Designing a minibinder against Immunity protein 26

The target was Immunity protein 26 from Paenibacillaceae, possibly a single domain of it.

Target sequence: MGISKKNRRKIIRQGKVFYWYVNPDYDDAGKIKVHILSEDKKFIVAYEIGQVSRMGKSPYLVVIGQEFNGYSLQRTGYIRAWTPAWDDFPATPLLVGKIIDWCYSEKQEIVLVDWKGELISGV

Starting binder: SGEFSEEEREEMAQIIEDANDIADFLAFDYDDEEEVDEMIDIFVDLLRRNPALADALARAYRTDPRFRAKFSSPARRRQFRRLLAKYRASQ

The predicted pose of the binder on its target:
Amino acid sequence: MGISKKNRRKIIRQGKVFYWYVNPDYDDAGKIKVHILSEDKKFIVAYEIGQVSRMGKSPYLVVIGQEFNGYSLQRTGYIRAWTPAWDDFPATPLLVGKIIDWCYSEKQEIVLVDWKGELISGV
Amino acid sequence: SGEFSEEEREEMAQIIEDANDIADFLAFDYDDEEEVDEMIDIFVDLLRRNPALADALARAYRTDPRFRAKFSSPARRRQFRRLLAKYRASQ
């Protein structure tokens, strides 16, 4: 049994069971991320909370799992993509639901970015 | 050459961020060992496709106290070691 671990939480969206967990706030970079994973492990996403409050930057998330509508992860299975600007502080079930719903939604365009949230040059 | 280019530094930073996300998912509060094993297998497959990421995980654990803090419990340290050991055995 983990004594200092954070409890995971459960949410049902898109007819599927998801679990989510917020990492401890002891990193000296100050990053706090919500991690979301489906019960079948096909959806695996991380989102740093509080991105929208940083003026002039488009928020993004990390997609590790194979389920993300509008993009195929056949090569690496690890991309970063711009997200809508949600009310993203603090981490809440409402935010988690919006992240999940958006990831499965039909999207007009997927914008890929690097670890700083900046557009990726062509490959 | 003895200096890293800006492009090389950016690539290294991205790999370390990816390694941090994997570490955070290993710290996830799973229900049982079957669920943990399933996640380890998923990440082994990811590492097999991204060997630099495997190297970054091992390096970060060895050299970065903040990264090591993600594995504060014996169970989390065991899970991390299982991931790397299973990856190495799959080579």

Every structure and binding effect described here was predicted by computation, not measured.

1. Once D21V was in the binder, predicted affinity was higher. In helix 1, D21 had formed a salt bridge with target K33 and a hydrogen bond to Y78. Valine made only light contact with those residues and with target A46, V62 and I64. This partly hydrophobic site probably suited a nonpolar group better than a charge. D21V was kept.

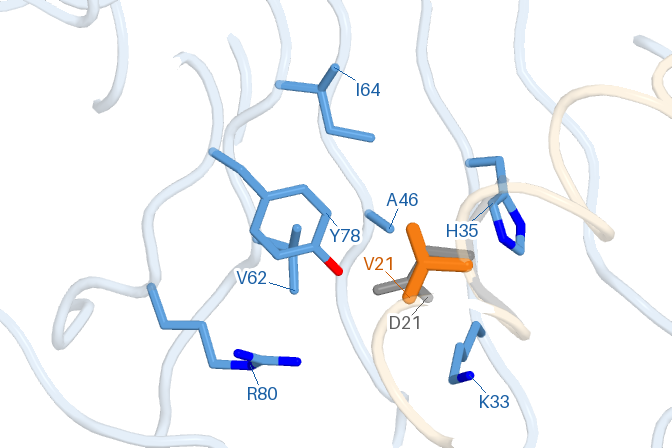
D21V near target K33, V62, I64 and Y78, with the old side chain gray, the new one orange and target residues blue. Dashes in these pictures mark polar contacts in a single prediction; the discussion ignores those that don't recur across predictions.

2. Next came F25L/M39N/L46I. Computed verdict: a large loss. F25, in helix 1, had rested against target H35, L37, I44, V45 and I64; leucine retained only L37 and I44. In helix 2, N39 only grazed target K41, and I46 lost leucine's contacts with target G77 and Y78. The binder also shifted position, and no single substitution could be blamed.

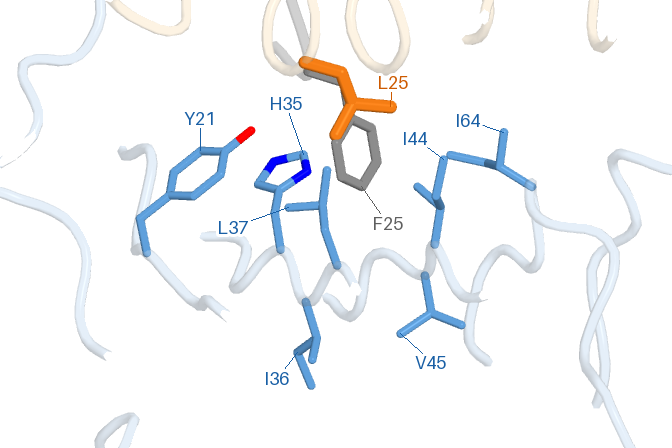
F25L with target H35, L37, I44, V45 and I64.

3. What V21A produced was weaker predicted binding. Of valine's light contacts, alanine kept only target Y78. A methyl group was probably too short to reach the hydrophobic surface around target V62 and I64, so valine stayed.

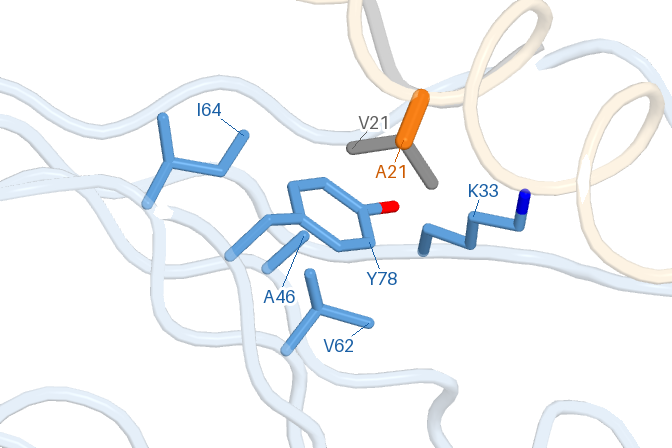
V21A with target A46, V62, I64 and Y78.

4. For M39K, modelled binding fell below that of the best design so far. Methionine had lain against target K41, whereas lysine lost that contact and only brushed L37. Repulsion between the lysines was a plausible cause. New backbone hydrogen bonds from the binder's loop to target S4 did not make up the difference.

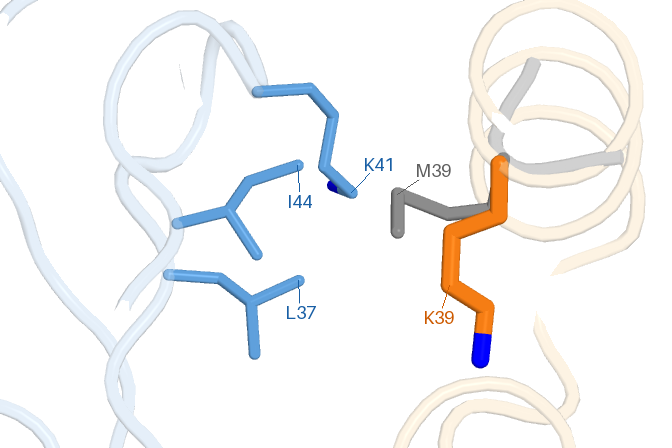
M39K with target L37, K41 and I44.

5. With F25Q in place, predicted affinity was far lower. Glutamine hydrogen-bonded to target H35 and still met I64, but gave up L37, I44 and V45. A polar amide apparently could not replace a ring covering this hydrophobic strand surface. Because it was made alone, this substitution showed the importance of F25 directly.

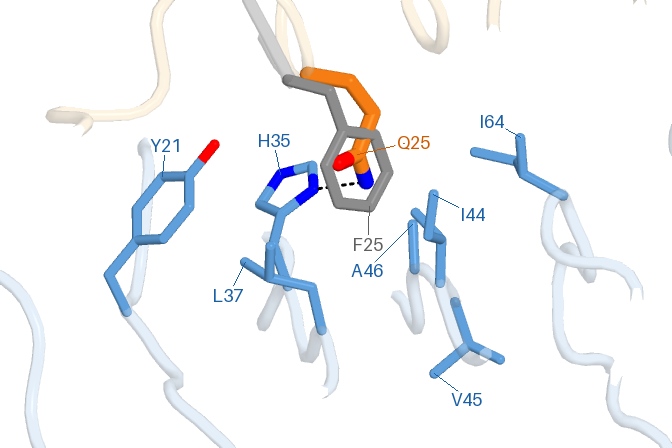
F25Q with target H35, L37, I44, V45 and I64.

6. The next mutant was A13I/V21L/D24S, all in helix 1. Predicted verdict: about neutral. I13 met target W115, as alanine had, and L21 sat more firmly against target V62 and I64. S24 lost aspartate's salt bridge to target K33 and hydrogen bond to N23. Gains and losses may have cancelled, and the mutant was not kept.

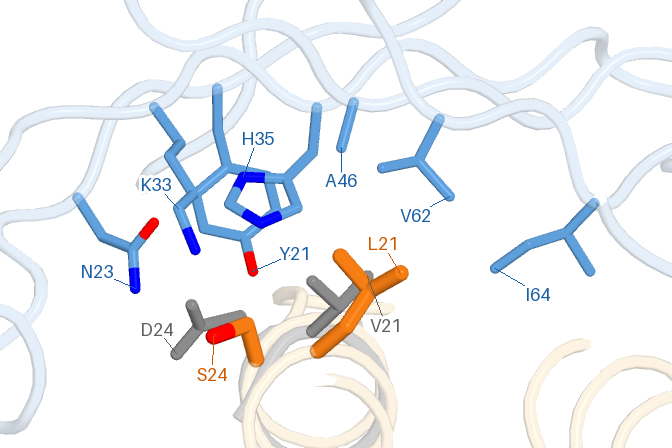
D24S and V21L with target N23, K33, H35, V62 and I64.

7. D24A/A27E/F28Y produced weaker modelled binding. A24 gave up target K33 and N23. In the following loop, E27 lost alanine's contact with target Y26, while Y28 hydrogen-bonded to target R8 but left Y19, W20 and L37. The cost could not be divided among the substitutions.

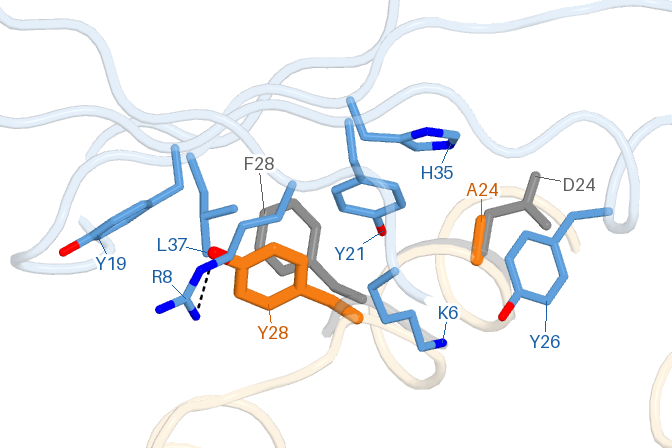
F28Y and D24A with target R8, Y19, Y21, H35 and L37.

8. For D24Y, computed binding was about level with the best design so far. Tyrosine lost the salt bridge to target K33, but lay against N23, D28 and H35 and preserved the backbone hydrogen bond to Y21. Ring contacts seemed able to stand in for the charge. D24 stayed.

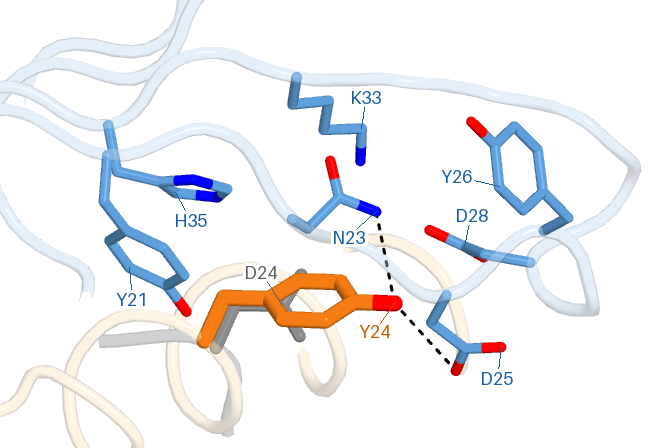
D24Y with target Y21, N23, D28, K33 and H35.

9. Once Q14D was introduced, predicted affinity was essentially unchanged. In helix 1, glutamine had touched target W115. Aspartate did too, adding hydrogen bonds to W115 and R80, but it brought a negative charge near target D114, which may have offset them. Q14 stayed.

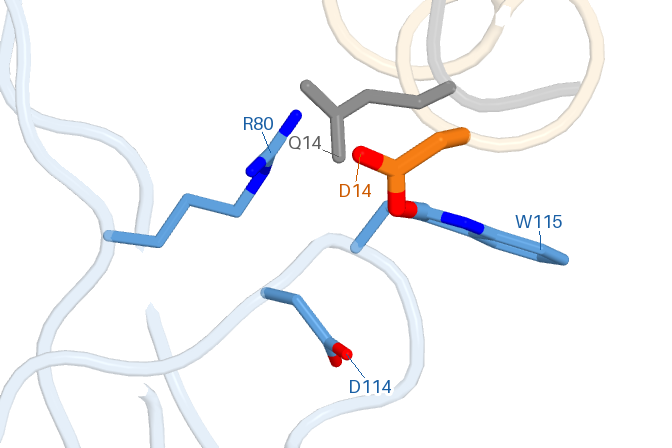
Q14D with target R80, D114 and W115.

10. F25W/D31W/M39D followed. Computed verdict: a large loss. The mutant removed F25 from its hydrophobic patch, loop residue D31 from salt bridges with target K6 and R8, and M39 from target K41. No reliable bound arrangement emerged, so the new contacts were unknown. Crowding by W25 was one possible cause, untested on its own.

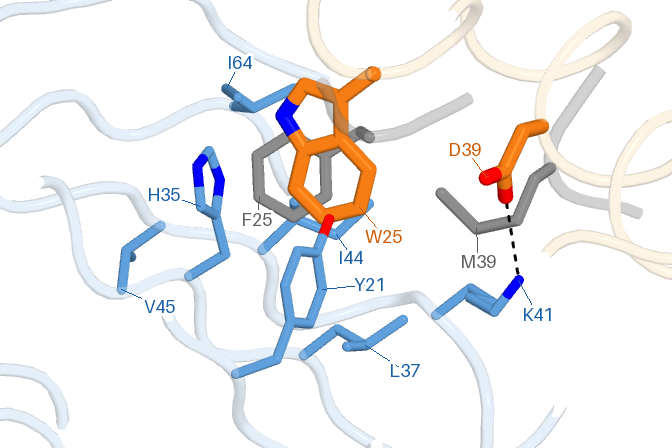
F25W and M39D with target H35, L37, K41, I44 and I64.

11. What D18M produced was much tighter predicted binding. In helix 1, aspartate had a hydrogen bond to target Y78 and a salt bridge to R80. Methionine instead lay against target V62, I64 and Y78, while binder Q14 gained contacts with R80. As at position 21, covering this hydrophobic patch appeared to be worth more than an ion pair. D18M joined D21V in the best design so far.

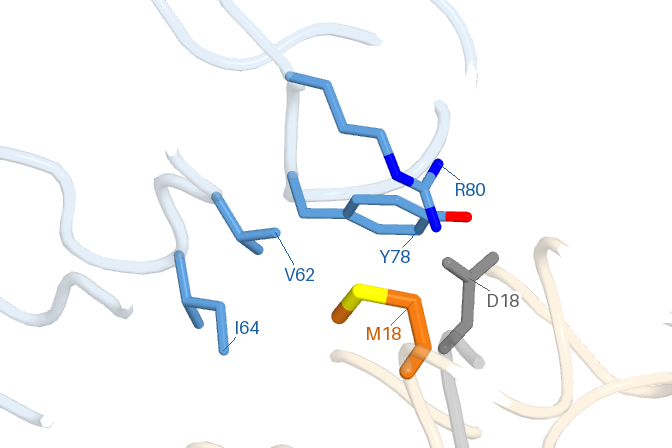
D18M with target V62, I64, Y78 and R80.

12. For F28Y alone, modelled binding roughly matched the best design so far. Tyrosine kept target R8 and Y21 and hydrogen-bonded to the backbone of K6 and R8, but lost Y19, W20, H35 and L37. This looked like an even trade of ring contacts for polar ones, and it was not adopted here.

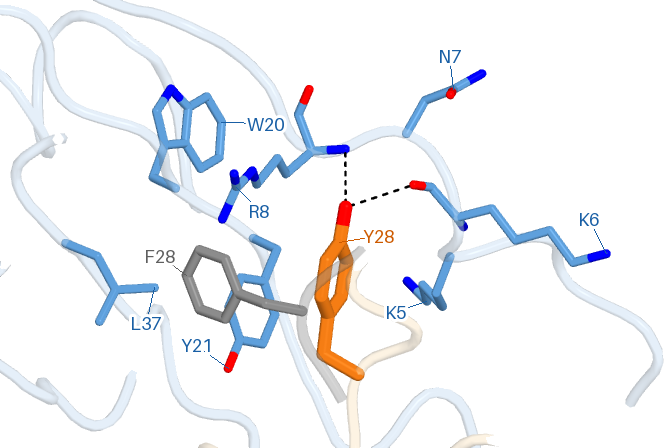
F28Y with target K6, R8, W20, Y21 and L37.

13. With Q14E in the sequence, predicted affinity was about the same. Glutamate turned glutamine's side-chain hydrogen bond with target R80 into a salt bridge and still touched W115. The charge probably added little where a polar partner was already present, and Q14 remained.

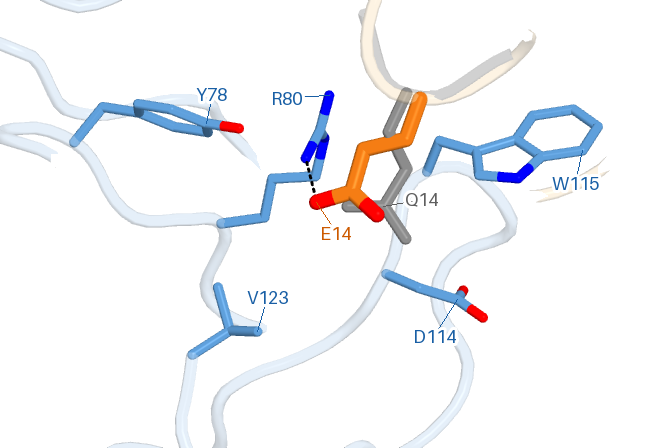
Q14E with target R80, D114 and W115.

14. Next was E6P, early in helix 1. Predicted verdict: a loss. Neither residue made steady contact with the target, so direct contacts did not explain the result. Proline may have disturbed the helix, since binder Q14 and A27 lost close contact with target R80 and Y21, respectively.

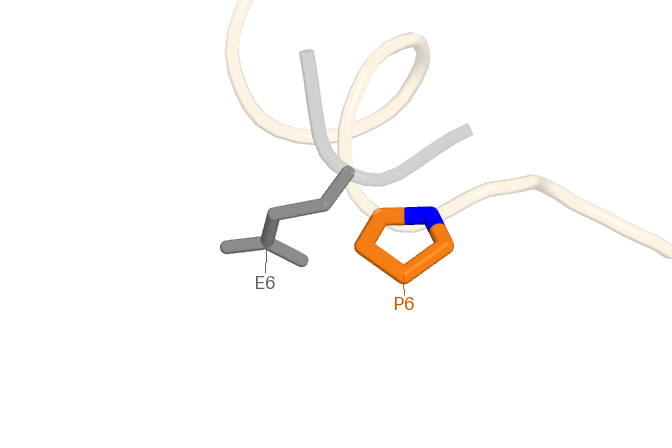
E6P, with no target residue close enough to be drawn.

15. Q14N/E38L/R66K left computed binding largely unaltered. N14 still hydrogen-bonded to target R80 and touched W115. In helix 2, L38 met target K41 more fully than glutamate had, and in helix 4, K66 exchanged target D28 and A29 for D27. These modest rearrangements were not kept.

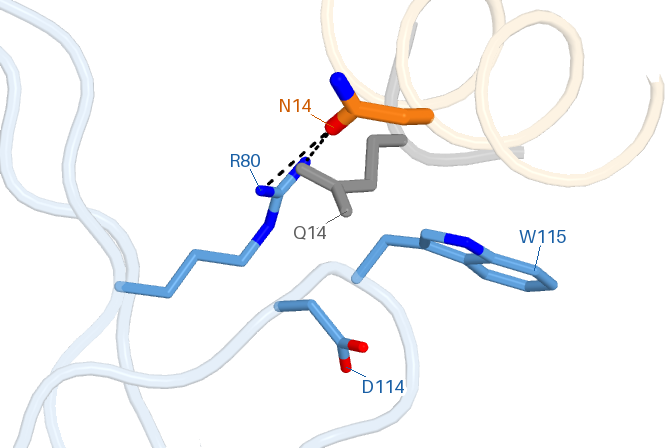
Q14N with target R80, D114 and W115.

16. For E17H/F28Y/I42V, the result was a predicted gain over the best design so far. In helix 1, H17 kept glutamate's hydrogen bond to target Y60, replaced its salt bridge to R80 with a hydrogen bond, and lay against R80 and W115. Y28 again bonded to the backbone of target K6 and R8, and V42, in helix 2, touched target I44 as isoleucine had. F28Y alone had been neutral, so H17's ring was a plausible contributor, although no mutant isolated it. All three substitutions were kept.

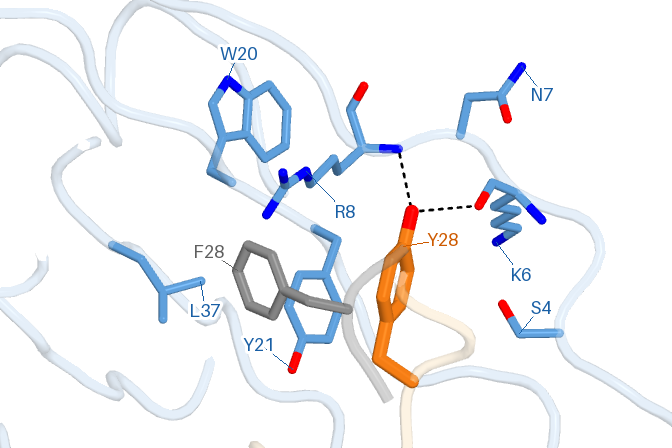
F28Y with target K6, R8, W20, Y21 and L37.

17. Once S72H was added, predicted affinity hardly moved. This loop position traded a hydrogen bond to the backbone of target G2 for one to target D25, apparently an even exchange. S72 stayed.

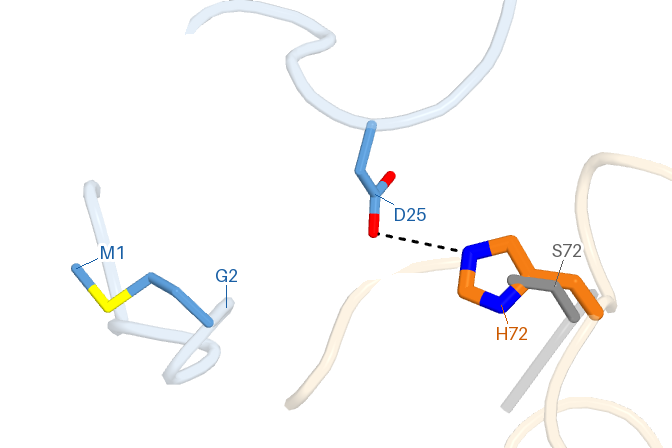
S72H with target G2 and D25.

The best design overall was mutant 16, carrying E17H/M18 and the other retained changes, in full E17H/D18M/D21V/F28Y/I42V relative to the start. Its predicted binding was far better than the starting binder's, and its interface was modelled with confidence.

Final binder: SGEFSEEEREEMAQIIHMANVIADFLAYDYDDEEEVDEMIDVFVDLLRRNPALADALARAYRTDPRFRAKFSSPARRRQFRRLLAKYRASQ

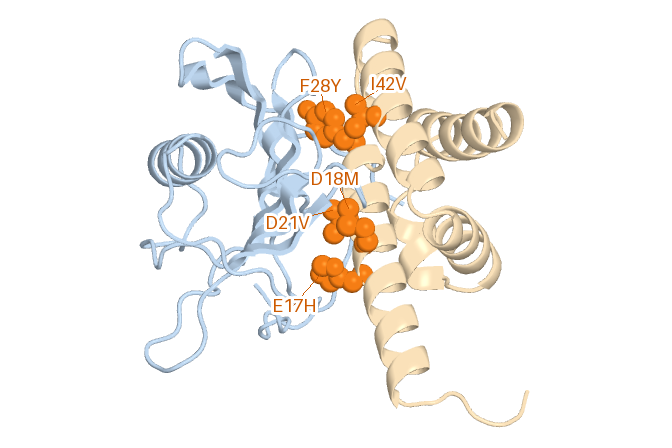
The final complex, with the target pale blue, the binder pale orange and side chains that differ from the start shown as orange spheres.

Against this target, the predictions favored a hydrophobic face on binder helix 1. It consisted of methionine at 18 against target V62, I64 and Y78, a nonpolar residue larger than alanine at 21 beside V62, and phenylalanine at 25 against H35, L37, I44 and V45. Helix 2 bordered this core, with M39 at target K41 and V42 at target I44.

Around the core, the favored design placed histidine at 17 among target Y60, R80 and W115, and an aromatic ring at 28 against target R8 and Y21. Binder E10 and E35 formed salt bridges with target K116 and with R8 and K41, respectively, though neither was varied. Position 14 accepted several polar side chains, and 24 accepted aspartate or tyrosine. The predictions argued against aspartate at 18 or 21, even with a salt bridge available, and against alanine at 21, glutamine at 25, lysine at 39 and proline at 6.